# Nanobody variants against a cyanobacterial DUF309 protein

The target was a DUF309 domain-containing protein from Cyanophyceae.

Target sequence: MSLPPSAFRSTPLADPPGIPETFWRGLEEFNARQFYACHDTLEAIWHEAINPLRQFYQGILQLAVAFYHLGNRNWRGCVILLSTGIERLEYFVPEYLGVDVESLLEQSAECLEILQQLGEENIEAFDPAKIPQIAYSRA

Starting nanobody (VHH), numbered sequentially along the chain: EVQLVESGGGLVQPGRSLTLSCAASGFTFSYYRMGWYRQAPGKQRELVAAILFRLTNYADSVKGRFTISRDNAKNSIYLQMNSLRPEDTALYYCAAYDKRYGLDYWGQGTQVTVSS

All structures and binding effects described here were predicted rather than measured, and experiments might show otherwise.

## Trial 1: R54K

With R54K applied, predicted binding to the target was enhanced. In the binder's CDR2, Arg54 had lain against the target's helical Ala109, Glu110 and Glu113, forming a salt bridge with Glu113. Lys54 kept the positive charge but paired with Glu110 instead. Binder Thr56 gained hydrogen bonding to target Glu113, partly through backbone, and binder Phe53 reached target Glu102. The smaller lysine may have left room for both Glu110 and Glu113 to find polar partners. This variant became the current lead.

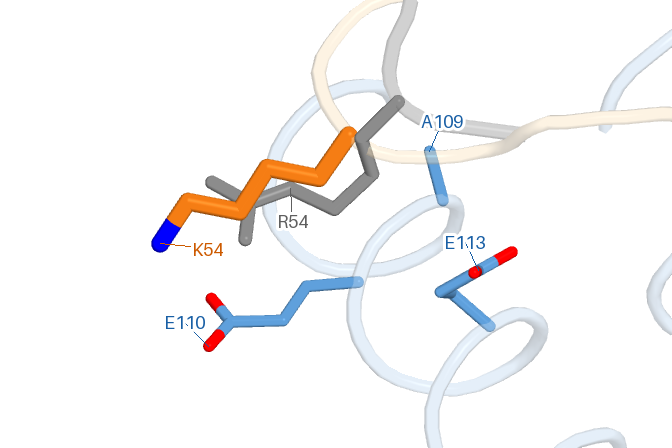
R54K beside target Ala109, Glu110 and Glu113, with the old side chain in gray, the new one in orange and target residues in blue. In every panel, a dashed line is a polar contact in that particular model; the text counts only contacts that most of the models share.

## Trial 2: S30N

S30N seemed to help binding in the prediction. The binder's CDR1 residue Ser30 had formed a hydrogen bond with target Glu102, whereas Asn30 only grazed that residue, and the binder shifted on the target. The loss of a hydrogen bond did not explain the gain, which may have come from the adjusted seating. Asn30 was carried forward with Lys54.

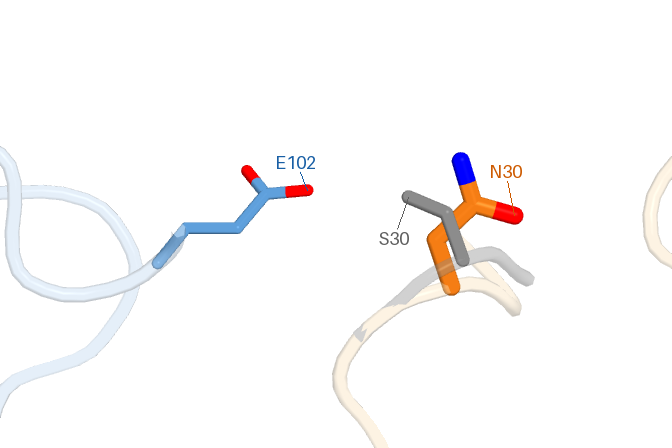
S30N beside target Glu102.

## Trial 3: K54R

K54R likely disfavored complex formation, according to the model. Restoring the binder's arginine moved the salt bridge from target Glu110 back to Glu113 and shifted the pose. Binder Thr56 lost its hydrogen bonds to Glu113, and binder Phe53 lost a contact with target Ala109. Arginine touched more of the helix than lysine did, but apparently at its neighbors' expense, consistent with trial 1. The current lead kept Lys54.

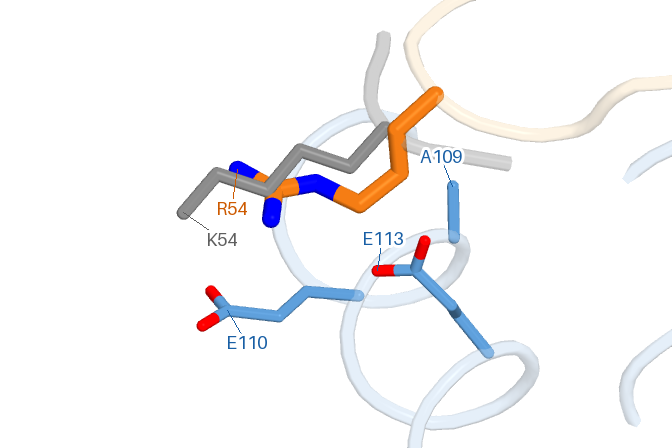
K54R beside target Ala109, Glu110 and Glu113.

## Trial 4: R33P

When R33P was made, predicted recognition of the target deteriorated sharply. Arg33, in the binder's CDR1, had formed a salt bridge with Glu90 on a target helix, and with proline there the binder could not be placed reliably. Proline both removes the charge and constrains the backbone, so either the missing ion pair or a distorted CDR1 could have been responsible. The change was dropped.

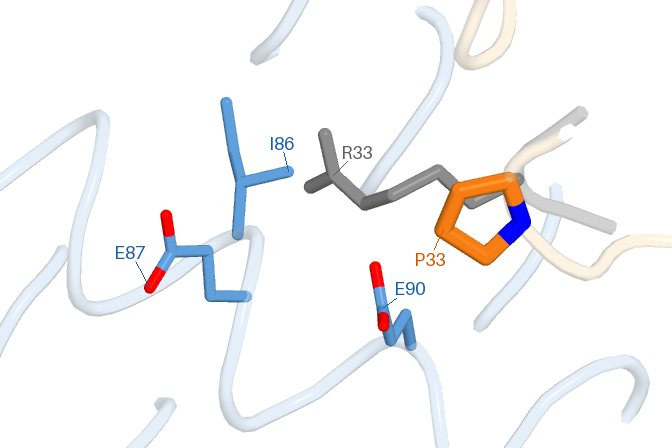
R33P near target Ile86, Glu87 and Glu90.

## Trial 5: Y32L+K54R+L103R

The Y32L+K54R+L103R variant showed better predicted binding. Binder position 32, in CDR1, made no stable target contact as either tyrosine or leucine. In CDR3, Leu103 had brushed target Leu3, while Arg103 found no lasting partner. The pose shifted, and binder Arg54 again bridged to target Glu113 as Thr56 lost its hydrogen bonds to that residue.

These contacts did not account for the improvement. Because K54R alone had been unfavorable in the same background, the benefit presumably involved one or both of the other changes, perhaps through loop conformation. All three were carried into the current lead.

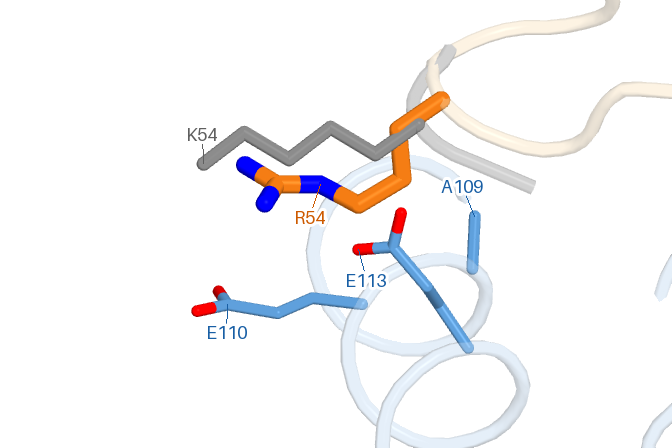
The K54R change of this variant, with target Ala109, Glu110 and Glu113.

## Trial 6: F53N

With F53N applied, modelled binding was greatly reduced. The ring of binder Phe53, in CDR2, had rested against Glu102, Leu105 and Glu106 on a target helix, and the asparagine variant had no dependable binding orientation. Leucine and the methylene groups of the glutamates offer a nonpolar surface, which a small polar amide probably covered poorly. Phe53 was retained.

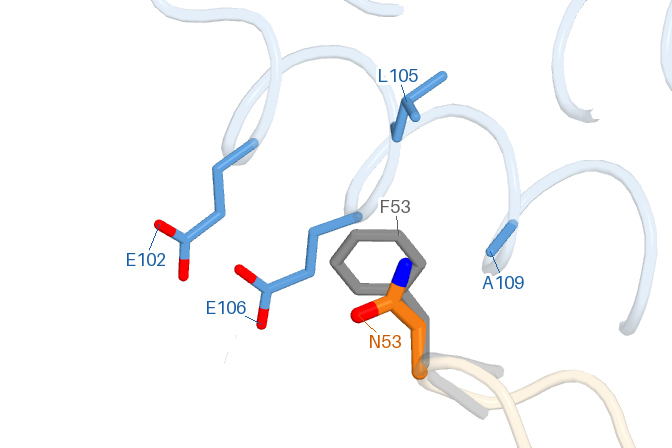
F53N laid onto the earlier design's pose, with target Glu102, Leu105, Glu106 and Ala109.

## Trial 7: Y31R

Y31R appeared to hurt predicted binding severely. Tyr31, in the binder's CDR1, had contacted the target's loop residues Val93 and Pro94, along with Glu102. Arg31 reached the same residues in a shifted pose and added a salt bridge to Glu102, so the contacts alone did not explain the loss. A flat aromatic ring may have fitted the valine and proline in a way that a flexible, charged side chain could not. The current lead was unchanged.

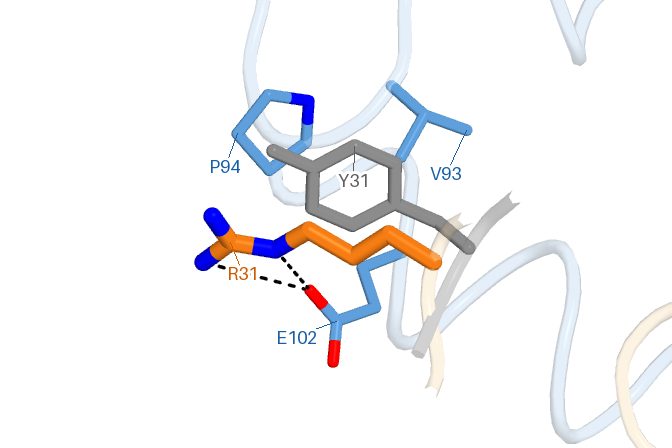
Y31R beside target Val93, Pro94 and Glu102.

## Trial 8: F53D

F53D was predicted to strongly disfavor complex formation. It removed the binder ring that had covered target Glu102, Leu105 and Glu106, and no well-defined complex emerged. Aspartate would bring a negative charge close to those glutamates. However, neutral asparagine had also fared very poorly, making lost nonpolar bulk the likelier common cause. The change was not kept.

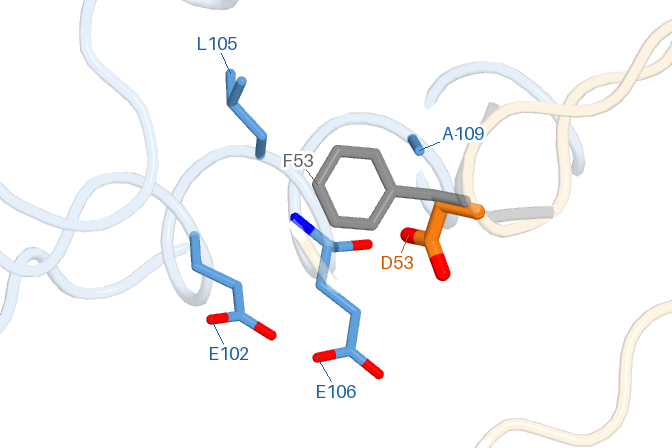
F53D laid onto the earlier design's pose, with target Glu102, Leu105, Glu106 and Ala109.

## Trial 9: L55H

Once L55H was made, computed recognition of the target deteriorated markedly. Leu55, in the binder's CDR2, had sat against target Ala109, Leu112 and Glu113. The variant adopted a different pose, in which His55 formed a hydrogen bond to the backbone of target Glu90 and contacted Val93. The polar imidazole probably suited the alanine and leucine patch less well, suggesting that Leu55 helped to hold the binder in register. The current lead kept its leucine.

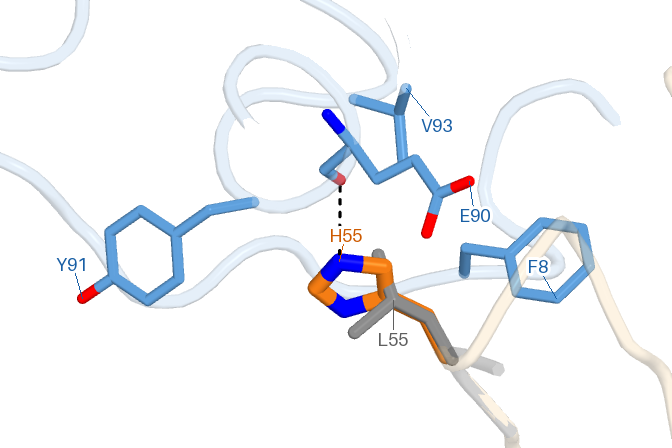
L55H with the old binder laid onto the new pose, showing target Phe8, Glu90, Tyr91 and Val93.

## Trial 10: L52Y

The L52Y variant showed much poorer predicted binding. Binder Leu52, in CDR2, had leaned on target Glu90. Tyr52 instead contacted target Phe8 and Glu102 and formed hydrogen bonds with Glu102 and Glu106. These contacts belonged to a different docking arrangement and so were not simple additions to the existing interface. The larger ring may not have fitted the space that leucine occupied, and the change was discarded.

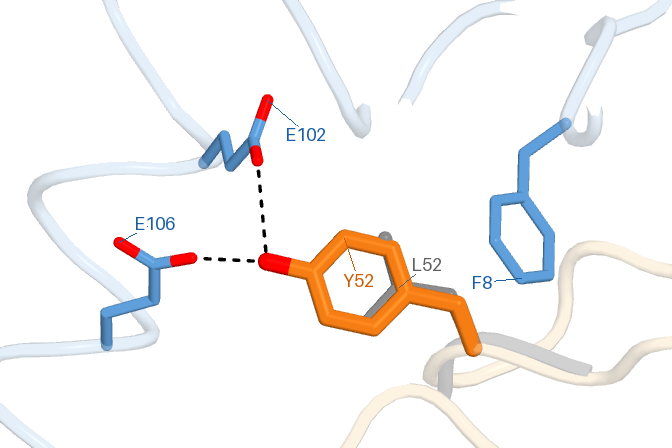
L52Y with the old binder laid onto the new pose, showing target Phe8, Glu102 and Glu106.

## Trial 11: R54G

With R54G applied, predicted binding was roughly maintained. The binder lost the arginine's packing along target Ala109, Glu110 and Glu113 and its salt bridge, leaving Gly54 only a marginal contact with Glu113. As the pose shifted, however, binder Thr56 recovered its hydrogen bonds to Glu113, which plausibly offset the loss. Lysine's earlier advantage may therefore have come from allowing a salt bridge and the Thr56 bonds together. Arg54 remained in the current lead.

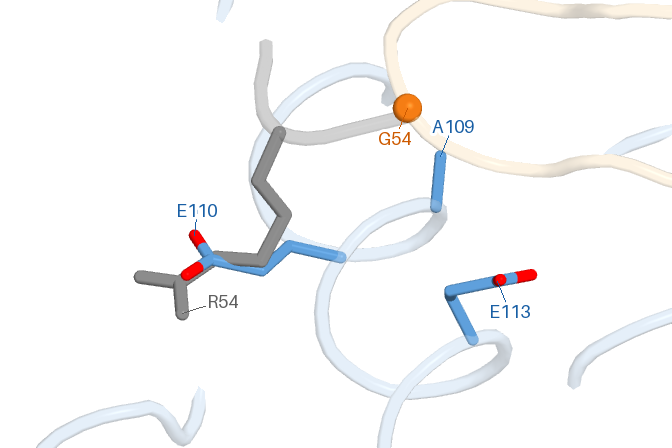
R54G beside target Ala109, Glu110 and Glu113.

## Trial 12: L52N

L52N seemed to hurt binding in the model. Where binder Leu52 had packed against target Glu90, Asn52 formed a hydrogen bond with it. The side chains are broadly similar in size, but an amide must give up bonds to water on entering an interface, and the new bond may not have repaid that cost and the lost packing. Leu52 was retained.

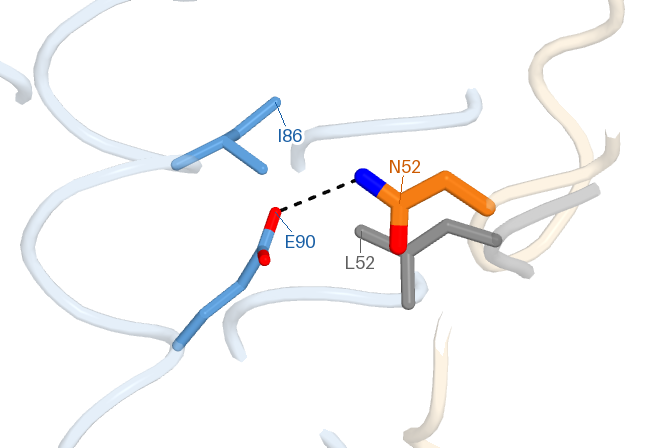
L52N near target Ile86 and Glu90.

## Trial 13: R33H+R54N+L55Y

R33H+R54N+L55Y was expected to disfavor complex formation heavily. In the current lead, Arg33 and Arg54 had formed salt bridges with target Glu90 and Glu113, respectively, and Leu55 had covered the patch around target Leu112. The variant could not be positioned with confidence. Earlier single changes made positions 33 and 55 more plausible causes than position 54, although none of these particular substitutions was tested alone. None was carried forward.

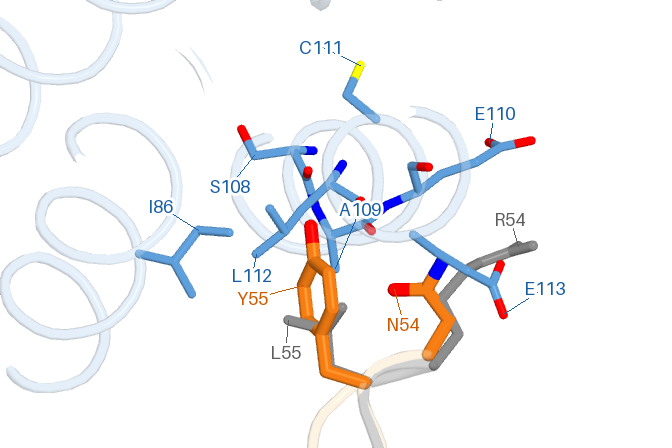
L55Y and R54N laid onto the earlier design's pose, with target residues including Ala109, Glu110, Leu112 and Glu113.

## Trial 14: R103E

After R103E was made, predicted recognition of the target continued essentially unaltered. Neither arginine nor glutamate at this binder CDR3 position held a persistent target contact. Tolerance of the charge reversal suggested that the gain in trial 5 had not required a positive charge here. The current lead kept Arg103.

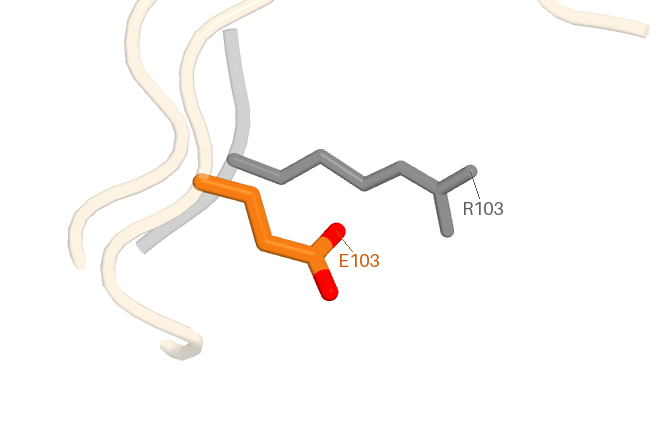
R103E, with no target residue close enough to be drawn.

## Trial 15: L52H+F53R+R100M

The L52H+F53R+R100M variant showed far poorer computed binding. Binder Leu52 and Phe53 had supplied packing around target Glu90 and Leu105, respectively. Arg100, in CDR3, had lain against target Tyr91 and Val93 and formed a hydrogen bond to the Val93 backbone. With all three replaced, the binder's placement was uncertain. The result agreed with the earlier sensitivity of positions 52 and 53 to polar residues, but the effect of R100M could not be separated. The variant was set aside.

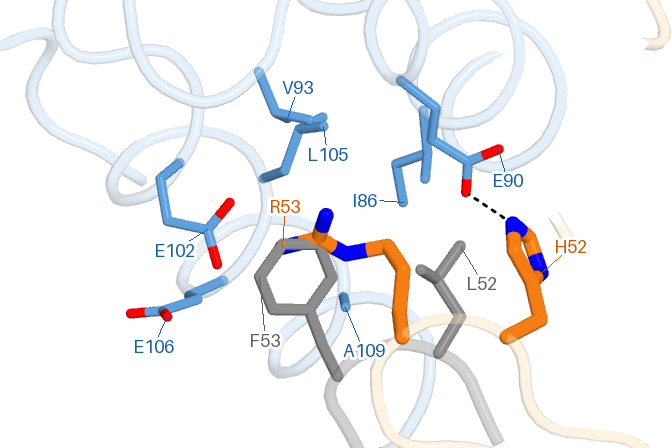
F53R and L52H, with target residues including Glu90, Glu102, Leu105 and Glu106.

## Trial 16: F53M

With F53M applied, predicted binding was reduced. In a shifted pose, binder Met53 preserved the contacts with target Glu102, Leu105 and Glu106 and also reached Ala109. The penalty was smaller than with asparagine or aspartate, as expected if nonpolar bulk mattered. The broader contact did not explain the decline, but flexible methionine may have packed less effectively than a rigid ring. Phe53 was kept.

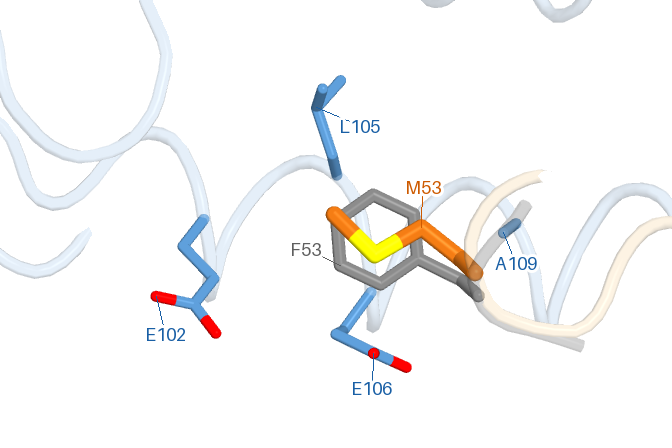
F53M beside target Glu102, Leu105, Glu106 and Ala109.

## Final design: S30N+Y32L+L103R

The best design overall came from trial 5. It carried S30N+Y32L+L103R relative to the start, position 54 having returned to arginine. Its predicted binding was far better than that of the starting design, and its interface was modelled with confidence.

Final sequence: EVQLVESGGGLVQPGRSLTLSCAASGFTFNYLRMGWYRQAPGKQRELVAAILFRLTNYADSVKGRFTISRDNAKNSIYLQMNSLRPEDTALYYCAAYDKRYGRDYWGQGTQVTVSS

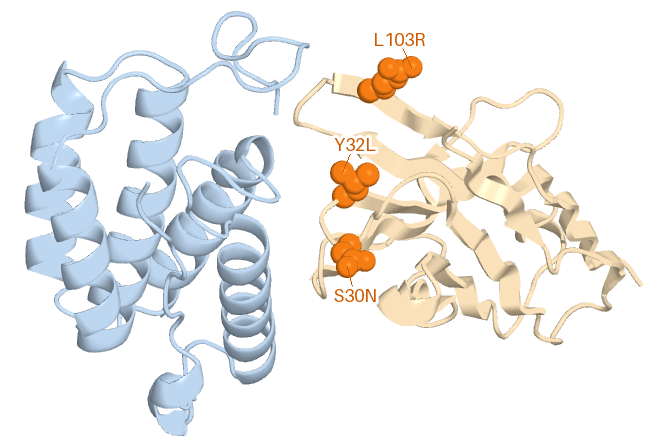
The whole final complex, with the target in pale blue, the binder in pale orange and side chains that differ from the start as orange spheres.

## What the target favored in a binder

The predictions favored nonpolar packing on this acidic, largely helical site, supported by well-placed positive charges. The preferred binder residues were aromatic Tyr31 against target Val93 and Pro94, aliphatic Leu52 against target Glu90, aromatic Phe53 over target Leu105, and aliphatic Leu55 against target Ala109 and Leu112. Binder Arg33 and Lys99 both formed salt bridges with target Glu90, and Lys99 also bonded to the backbone of target Glu87. Binder Arg100 engaged target Tyr91 and Val93, while binder Tyr101 rested on target Pro12, although positions 99 to 101 were never varied singly.

Binder position 54 was more permissive: lysine outperformed arginine in the earlier backgrounds, and glycine roughly matched it in the final one. The retained changes all lay at positions with little direct target contact, so the predictions favored varying the periphery while preserving the central contacts. They argued against proline at 33, polar or bulkier residues at 52, small polar residues at 53 and histidine at 55. They also argued against trading the ring at 31 for a positive charge, even with a target glutamate within reach.